Antibody Fv variants against a small secreted protein from Methylocystaceae

Target, a small secreted protein from Methylocystaceae: MISRRMTILALGLGLGLGAFAQPAVADPNYLEQAISDTKEAIAAGKQMESASFVEHIDDAYDHARSAVWQTPVDPIRKGIKYLRKAAKLAKGTSLDKRIDKATEQAELALEQFQSVK

Starting Fv, numbered sequentially along each chain: VH: QITLKESGPTLVKPTQTLTLTCTFSGFSLSTSGLGVSWIRQPPGKALEWLALILSDDDKFNNPSLKSRLTVTKDTSKNQVVLTMTNMDPVDTATYYCARLQMSKGFDYWGQGTLVTVSS VL: DIQMTQSPSSLSTSVGDRVTITCRASQGIDISLAWYQQKPGKAPKLLIYETSKLFSGVASRFSGSGSGTDFTFTISSLQPEDVATYFCQQDSEMPMTFGQGTKLEIK

Computed backbone of the complex, before any changes:
């Protein structure tokens, strides 16, 4: 698996320090990182850059998995399913057909991730 | 060759703090998409996941034990350390450290170390 | 927490037989399921990840299928070295959880 996690400082919001049943304040940007990676994949897919597309899809997948581990909500789960489909299509036999269909799946993943409040 | 090995005390008394070290080789936690996890198995029982630390230093603890667990890493030493407070006889188990490859799962495990909690 | 329930809890069969073990999740986990093999006194070994993908170096007689809540692990032709306990495990959400195991023996 190839992942280019941005070293965006996780300026975790220190909200609820102490007494609340806080999750460990994970990097609140996992979902933001997945969104960013998915956007980069879409851009690569529209330019027919399949190697770059797969790289960004793999990064998005890892970040989205971390995001759902922090916040287990259905839009993130659905986005992960779309990323799996995108990755599978990008590894098919017909380059032009694969990348167009894979990019459509990545767009569906982005819509799901962006629907999380 | 990827290897992991658990080290630390094998006998602790109730209420004591357990500190276990996982020393690994053949990979680095600076590599994206990897993590190291602590998993225990009481004699004759199912595996129980305890904690995970990822290459980007993000940490996940089992909520049932969260206030008792601290996991840290030292990437330069290829070590991950688990600290578990207030040990009780029900915590008697074999403790494993295992590498997580996020796309695949726990692909390499240490041999495990039996920790007995008894007065 | 997502509970993983395996069936059967133990199984005794003959070399060459087809072995089937099931795993049920208490809620949907999509395909986020792995299967491990554990021999007495040893750490688990990863066999299958993402429901059906064989881990590197794993014999092709092992396979997995399913999605959602119902999953199946199959050994197409049991070999003597397959005597072990087998566990399913989900990583769809935290905490990661394991099935209670299925002990496989040869008659």
């Amino acid at each position: 698996m190839i992942s280019r996690r941005m070293t965006i400082l996780a300026l975790g919001l220190g909200l609820g320090l102490g007494a609340f049943a806080q999750p460990a304040v994970a990097d609140p940007n996992y979902l933001e990182q997945a969104i960013s990676d998915t956007k980069e994949a879409i851009a690569a897919g529209k330019q027919m850059e399949s190697a770059s597309f797969v790289e960004h899809i793999d990064d998005a997948y890892d970040h989205a998995r971390s995001a759902v581990w922090q916040t287990p909500v259905d839009p993130i789960r659905k986005g992960i399913k779309y990323l799996r489909k995108a990755a599978k299509l990008a590894k098919g036999t017909s380059l032009d057909k694969r990348i167009d269909k894979a990019t459509e799946q990545a767009e569906l993943a982005l819509e799901q991730f962006q629907s999380v409040k | 060759q990827i290897t992991l090995k658990e080290s630390g005390p094998t006998l602790v008394k109730p209420t004591q703090t357990l500190t276990l070290t996982c020393t690994f080789s053949g990979f680095s936690l600076s590599t994206s998409g990897l993590g190291v996890s602590w998993i225990r198995q009481p004699p004759g029982k199912a595996l129980e996941w305890l904690a995970l630390i990822l290459s980007d230093d993000d940490k996940f603890n089992n909520p049932s034990l969260k206030s008792r667990l601290t996991v840290t890493k030292d990437t330069s030493k290829n070590q991950v350390v688990l600290t578990m407070t207030n040990m009780d006889p029900v915590d008697t188990a074999t403790y494993y450290c295992a590498r997580l490859q996020m796309s695949k799962g726990f692909d390499y495990w240490g041999q495990g170390t039996l920790v007995t909690v008894s007065s | 927490d997502i509970q993983m329930t395996q069936s059967p809890s133990s199984l005794s069969t003959s070399v060459g037989d087809r072995v089937t073990i099931t795993c049920r999740a208490s809620q949907g986990i999509d395909i986020s399921l792995a299967w491990y093999q554990q021999k007495p006194g040893k750490a688990p070994k990863l066999l299958i990840y993402e429901t059906s993908k064989l881990f590197s170096g794993v014999a092709s007689r092992f396979s997995g299928s399913g999605s959602g809540t119902d999953f199946t692990f199959t050994i197409s032709s049991l070999q003597p070295e397959d005597v072990a306990t087998y566990f399913c495990q989900q990583d769809s959400e935290m905490p990661m959880t394991f099935g209670q195991g299925t002990k496989l023996e040869i008659k």

All structures and effects on binding were computed, and none was tested experimentally.

1. The binder with VL D30E was predicted to roughly match the starting design, which remained the template. In CDR-L1, VL Asp30 lay against target Lys81 and formed a salt bridge with target Arg84. Glutamate kept the charge and both contacts, so its extra methylene apparently mattered little.

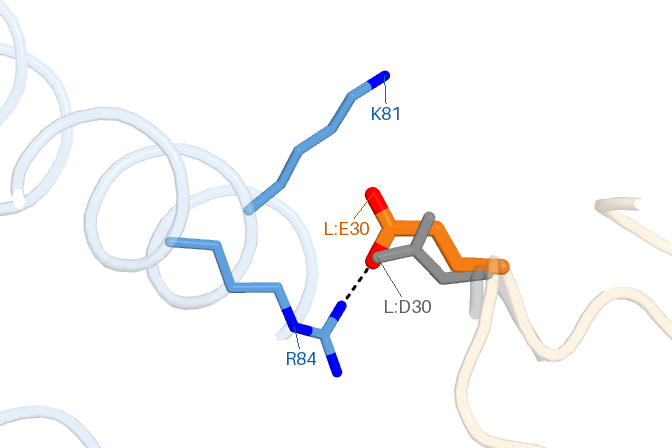
VL D30E beside target Lys81 and Arg84, with the old side chain gray, the new one orange and target residues blue. The close-ups each come from a single predicted structure, whose polar contacts are dashed; some don't hold up in repeat predictions, and the text doesn't count them.

2. The modeled effect of VL D91W on binding was neutral. This CDR-L3 replacement traded a salt bridge with target Arg65 for packing against it, keeping the backbone hydrogen bond to target Trp69. The pose shifted, and hydrogen bonds to target Tyr61, Arg65 and Arg84 disappeared. New packing, including VH Met102 against target Arg65, may have compensated.

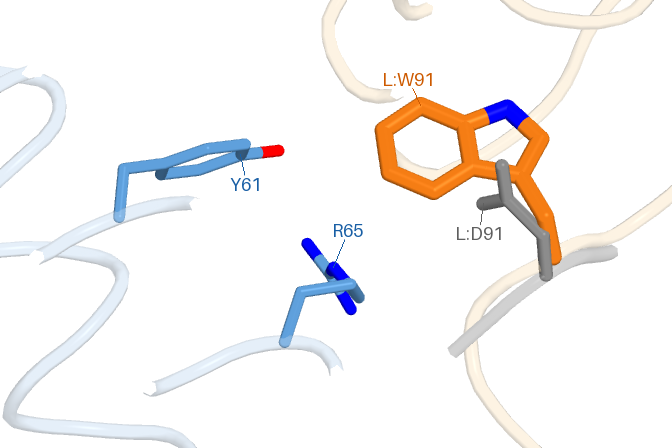
VL D91W with target Tyr61 and Arg65.

3. For VH S32P/M102Q with VL S32V, predicted binding went sharply downward. In the template, VH Ser32, VH Met102 and VL Ser32 hydrogen-bonded to target Arg5, Arg65 and Arg84, respectively, the methionine through a backbone bond. The variant had no reliable pose, and no single replacement could be blamed.

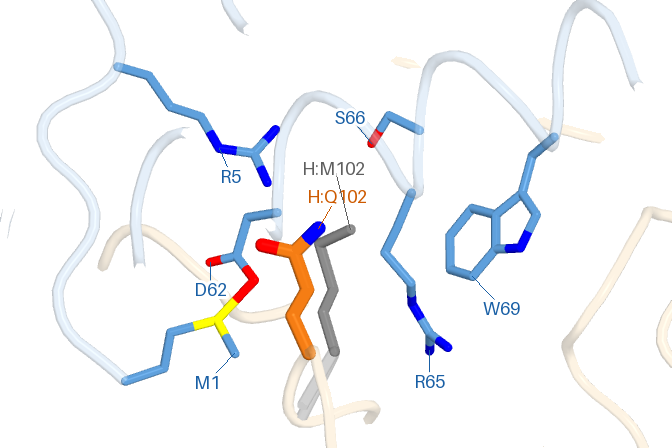
VH M102Q laid onto the template's pose, near target Asp62, Arg65, Ser66 and Trp69.

4. The binder with VL D30T/E50V/S92F was predicted to fall far below the template. It gave up the carboxylates that had engaged target Arg84 and Tyr61, and put a large ring where VL Ser92 had grazed target Val68 and Trp69. Lost charge or crowding could have been responsible, but its placement was too uncertain to tell.

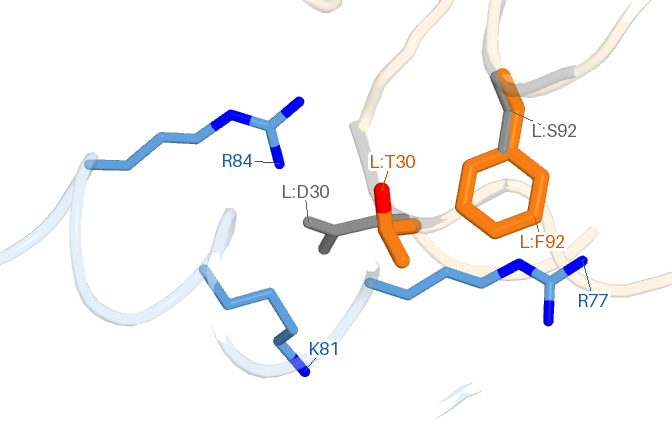
VL S92F and D30T laid onto the template's pose, with target Arg77, Lys81 and Arg84.

5. The computed effect of VH S32A, judged against the template, was neutral. In CDR-H1, serine had touched target Ser3 and hydrogen-bonded to target Arg5, whereas alanine made no lasting contact, suggesting that those interactions were dispensable. Elsewhere, VH Asp56 gained packing and a hydrogen bond with target Tyr30, while VL Glu93 left target Pro72.

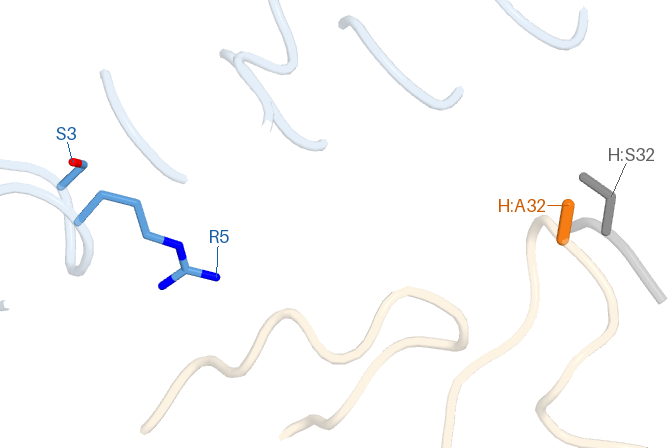
VH S32A with target Ser3 and Arg5.

6. With VL E50T, predicted binding stayed about level. The shorter CDR-L2 side chain lost the hydrogen bond to target Tyr61, and VL Ser32 lost its bond to target Arg84. A backbone hydrogen bond to target Arg65 passed from VH Met102 to VL Asp91. This polar network seemed able to rearrange at little cost.

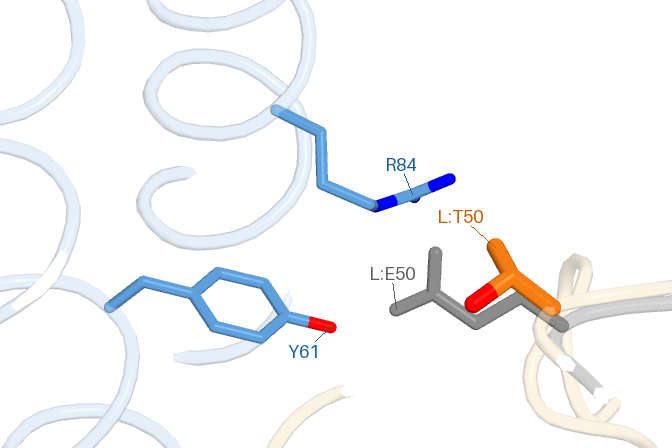
VL E50T with target Tyr61 and Arg84.

7. The binder with VH L54Y/S103G and VL D91T was expected to underperform the template badly. VH Leu54 had only brushed target Tyr30 and Ser66, VH Ser103 had no stable partner, and VL Asp91 had paired with target Arg65. No dependable pose emerged to explain the drop. Losing that salt bridge had been tolerated in step 2, though threonine offers much less packing surface than tryptophan.

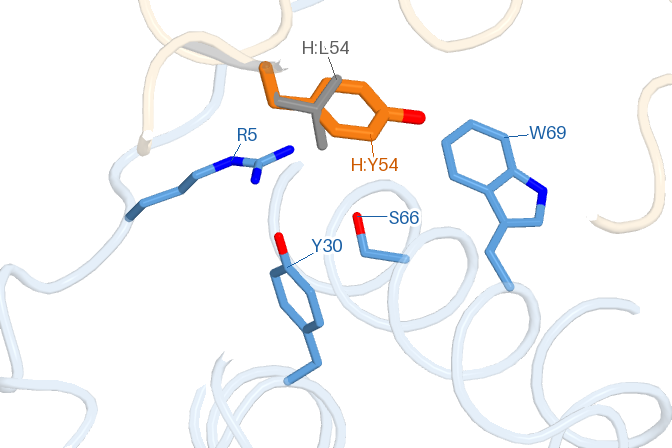
VH L54Y laid onto the template's pose, near target Tyr30, Ser66 and Trp69.

8. The modeled effect of VH S32L/L100E with VL S92I was a large reduction in binding. VH Leu100 in CDR-H3 had rested against target Trp69, where a partly buried carboxylate could be costly, and isoleucine added bulk at VL 92 near the same ring. Both explanations remained conjecture, since VH Ser32 also lost its hydroxyl and the complex could not be modeled with confidence.

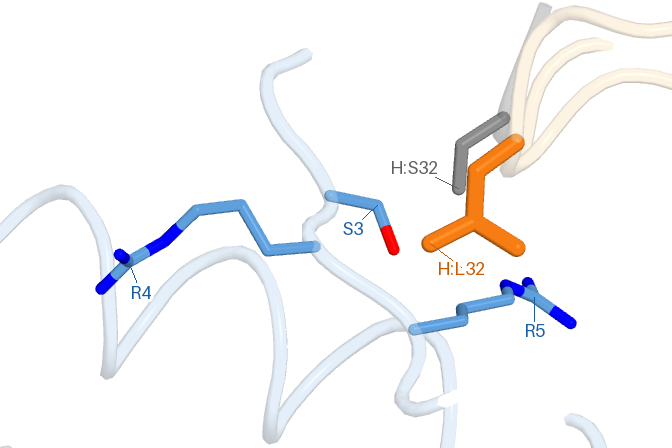
VH S32L laid onto the template's pose, with target Ser3, Arg4 and Arg5.

9. For VH S103Y with VL I31Y/E50W, predicted binding fell steeply. Large aromatics replaced an unengaged serine, an isoleucine lying against target Arg84 and a glutamate bonded to target Tyr61. Together they may have overfilled the interface, although there was no trustworthy pose to show it.

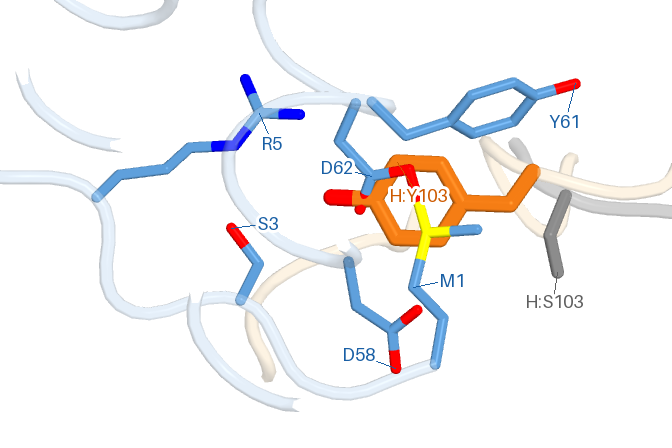
VH S103Y laid onto the template's pose, near target Asp58, Tyr61 and Asp62.

10. The binder with VL S92A was predicted to outbind the template and took its place. Like serine, alanine only skimmed target Val68 and Trp69. VH Asp56 engaged target Tyr30 and VL Glu93 left target Pro72, but both changes had also accompanied the neutral step 5, so the contacts did not explain the gain. A small nonpolar residue may simply have suited CDR-L3 better.

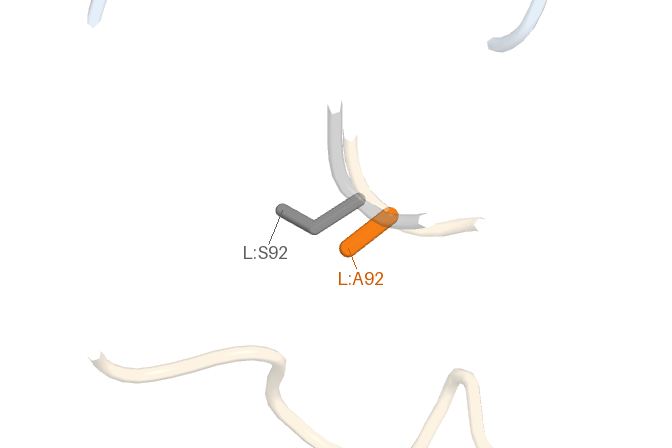
VL S92A, with no target residue close enough to be drawn.

11. The computed effect of VH M102I was an improvement, and it joined VL S92A in the template. Methionine had contacted target Asp62 and Trp69 from CDR-H3; isoleucine kept both and added packing and a backbone hydrogen bond with target Arg65. VH Ser103 and VL Glu50 also settled against target Tyr61, and VL Ser32 hydrogen-bonded to target Arg65. The less flexible, beta-branched side chain plausibly seated the loop better on this helical surface.

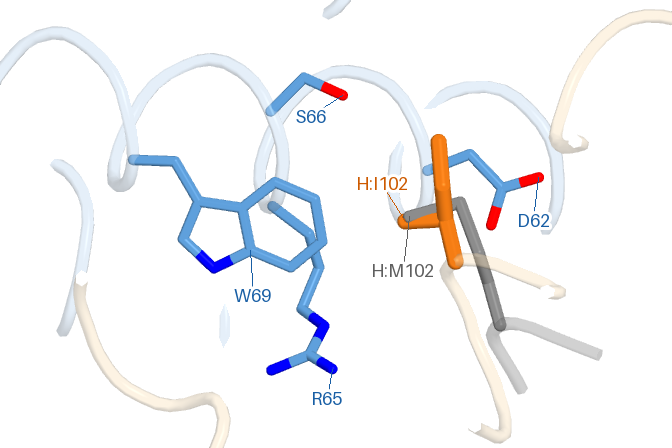
VH M102I with target Asp62, Arg65, Ser66 and Trp69.

12. With VL E93Y, predicted binding moved in neither direction, and the template stood. Tyrosine lay against target Arg77 in place of glutamate's salt bridge, and VL Ala92 gained a backbone hydrogen bond to the same arginine. Hydrogen bonds from VL Ser32 to target Arg84 and VL Asp91 to target Arg65 were lost, in what appeared an even exchange.

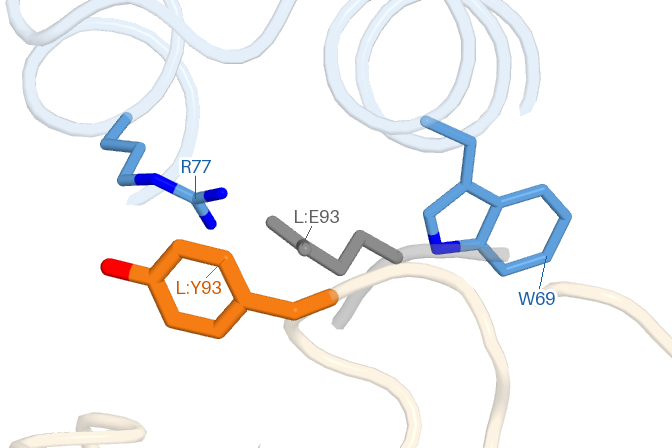
VL E93Y with target Trp69 and Arg77.

13. The binder with VL D30E, now in the updated background, was expected to match the template. Glutamate formed salt bridges with both target Lys81 and Arg84, where aspartate had bridged only the arginine. Exposed ion pairs often add little because water competes for them, which may have applied here. The replacement was not kept.

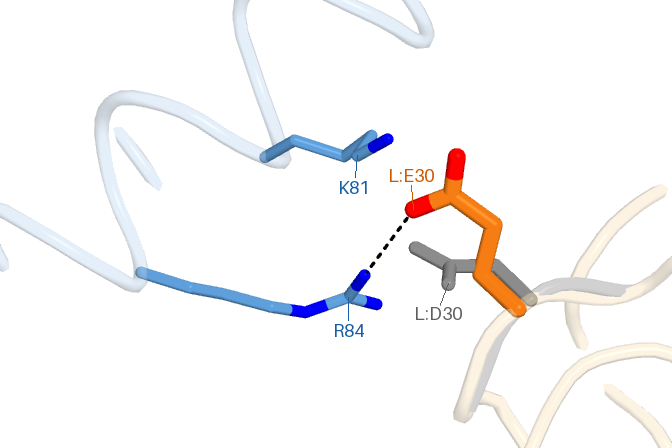
VL D30E with target Lys81 and Arg84.

14. The modeled effect of VH D58V with VL I31L/T51A was an improvement, and all three entered the template. In CDR-H2, valine retained packing against target Pro28 and Tyr30 but surrendered hydrogen bonds to target Tyr30 and Gln70. VL Leu31 met target Arg84 as isoleucine had, VL 51 stayed without a steady partner, and VH Ile102 lost its packing with target Arg65. A nonpolar group may have suited the proline and tyrosine rings better than a carboxylate, but no replacement was tested alone.

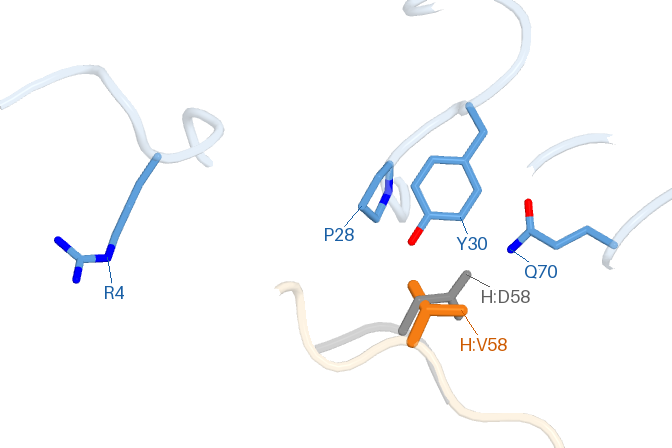
VH D58V with target Pro28, Tyr30 and Gln70.

15. For VH L100N with VL L31I/K53S, predicted binding held about steady, leaving the template unchanged. Asparagine only grazed target Trp69, where leucine had packed; VL 31 still met target Arg84, and VL 53 remained unengaged. Target Arg65 gained packing from VH Ser103 and a salt bridge from VL Glu50. These perhaps offset the looser fit and the loss of hydrogen bonds from VH Ile102 to target Arg65 and VL Ser32 to target Arg84.

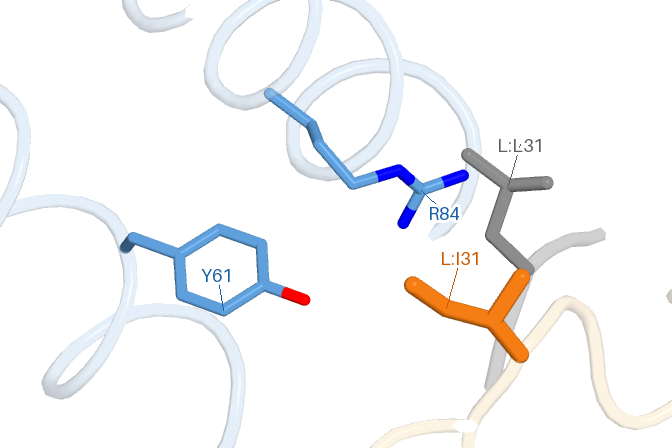
VL L31I with target Tyr61 and Arg84.

The best design was the template from step 14, carrying VH D58V/M102I and VL I31L/T51A/S92A. It had a confidently modeled interface and was predicted to bind far better than the start.

Its sequence: VH: QITLKESGPTLVKPTQTLTLTCTFSGFSLSTSGLGVSWIRQPPGKALEWLALILSDDVKFNNPSLKSRLTVTKDTSKNQVVLTMTNMDPVDTATYYCARLQISKGFDYWGQGTLVTVSS VL: DIQMTQSPSSLSTSVGDRVTITCRASQGIDLSLAWYQQKPGKAPKLLIYEASKLFSGVASRFSGSGSGTDFTFTISSLQPEDVATYFCQQDAEMPMTFGQGTKLEIK

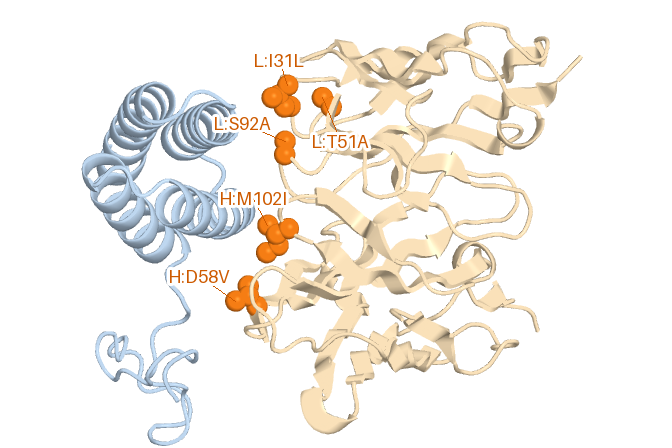
The final complex, with the target pale blue, the binder pale orange and side chains that differ from the start as orange spheres.

The predictions favored a hydrophobic surround for target Trp69, supplied by VH Leu52, Phe60, Leu100 and Ile102 and by VL Met94 and Met96. Isoleucine at VH 102 and alanine at VL 92 each helped alone, whereas valine at VH 58, against target Pro28 and Tyr30, was favored only in combination. The target's helical Arg65, Arg77 and Arg84 were met by acidic VL Asp91, Glu93 and Asp30, respectively, with VL Glu50 also reaching target Arg84. Aromatic packing served about as well at VL 91 or 93, and a longer acid at VL 30 added nothing. The predictions disfavored combinations that removed polar contacts while adding bulk or disturbing the packing around target Trp69, although the individual culprits were never isolated.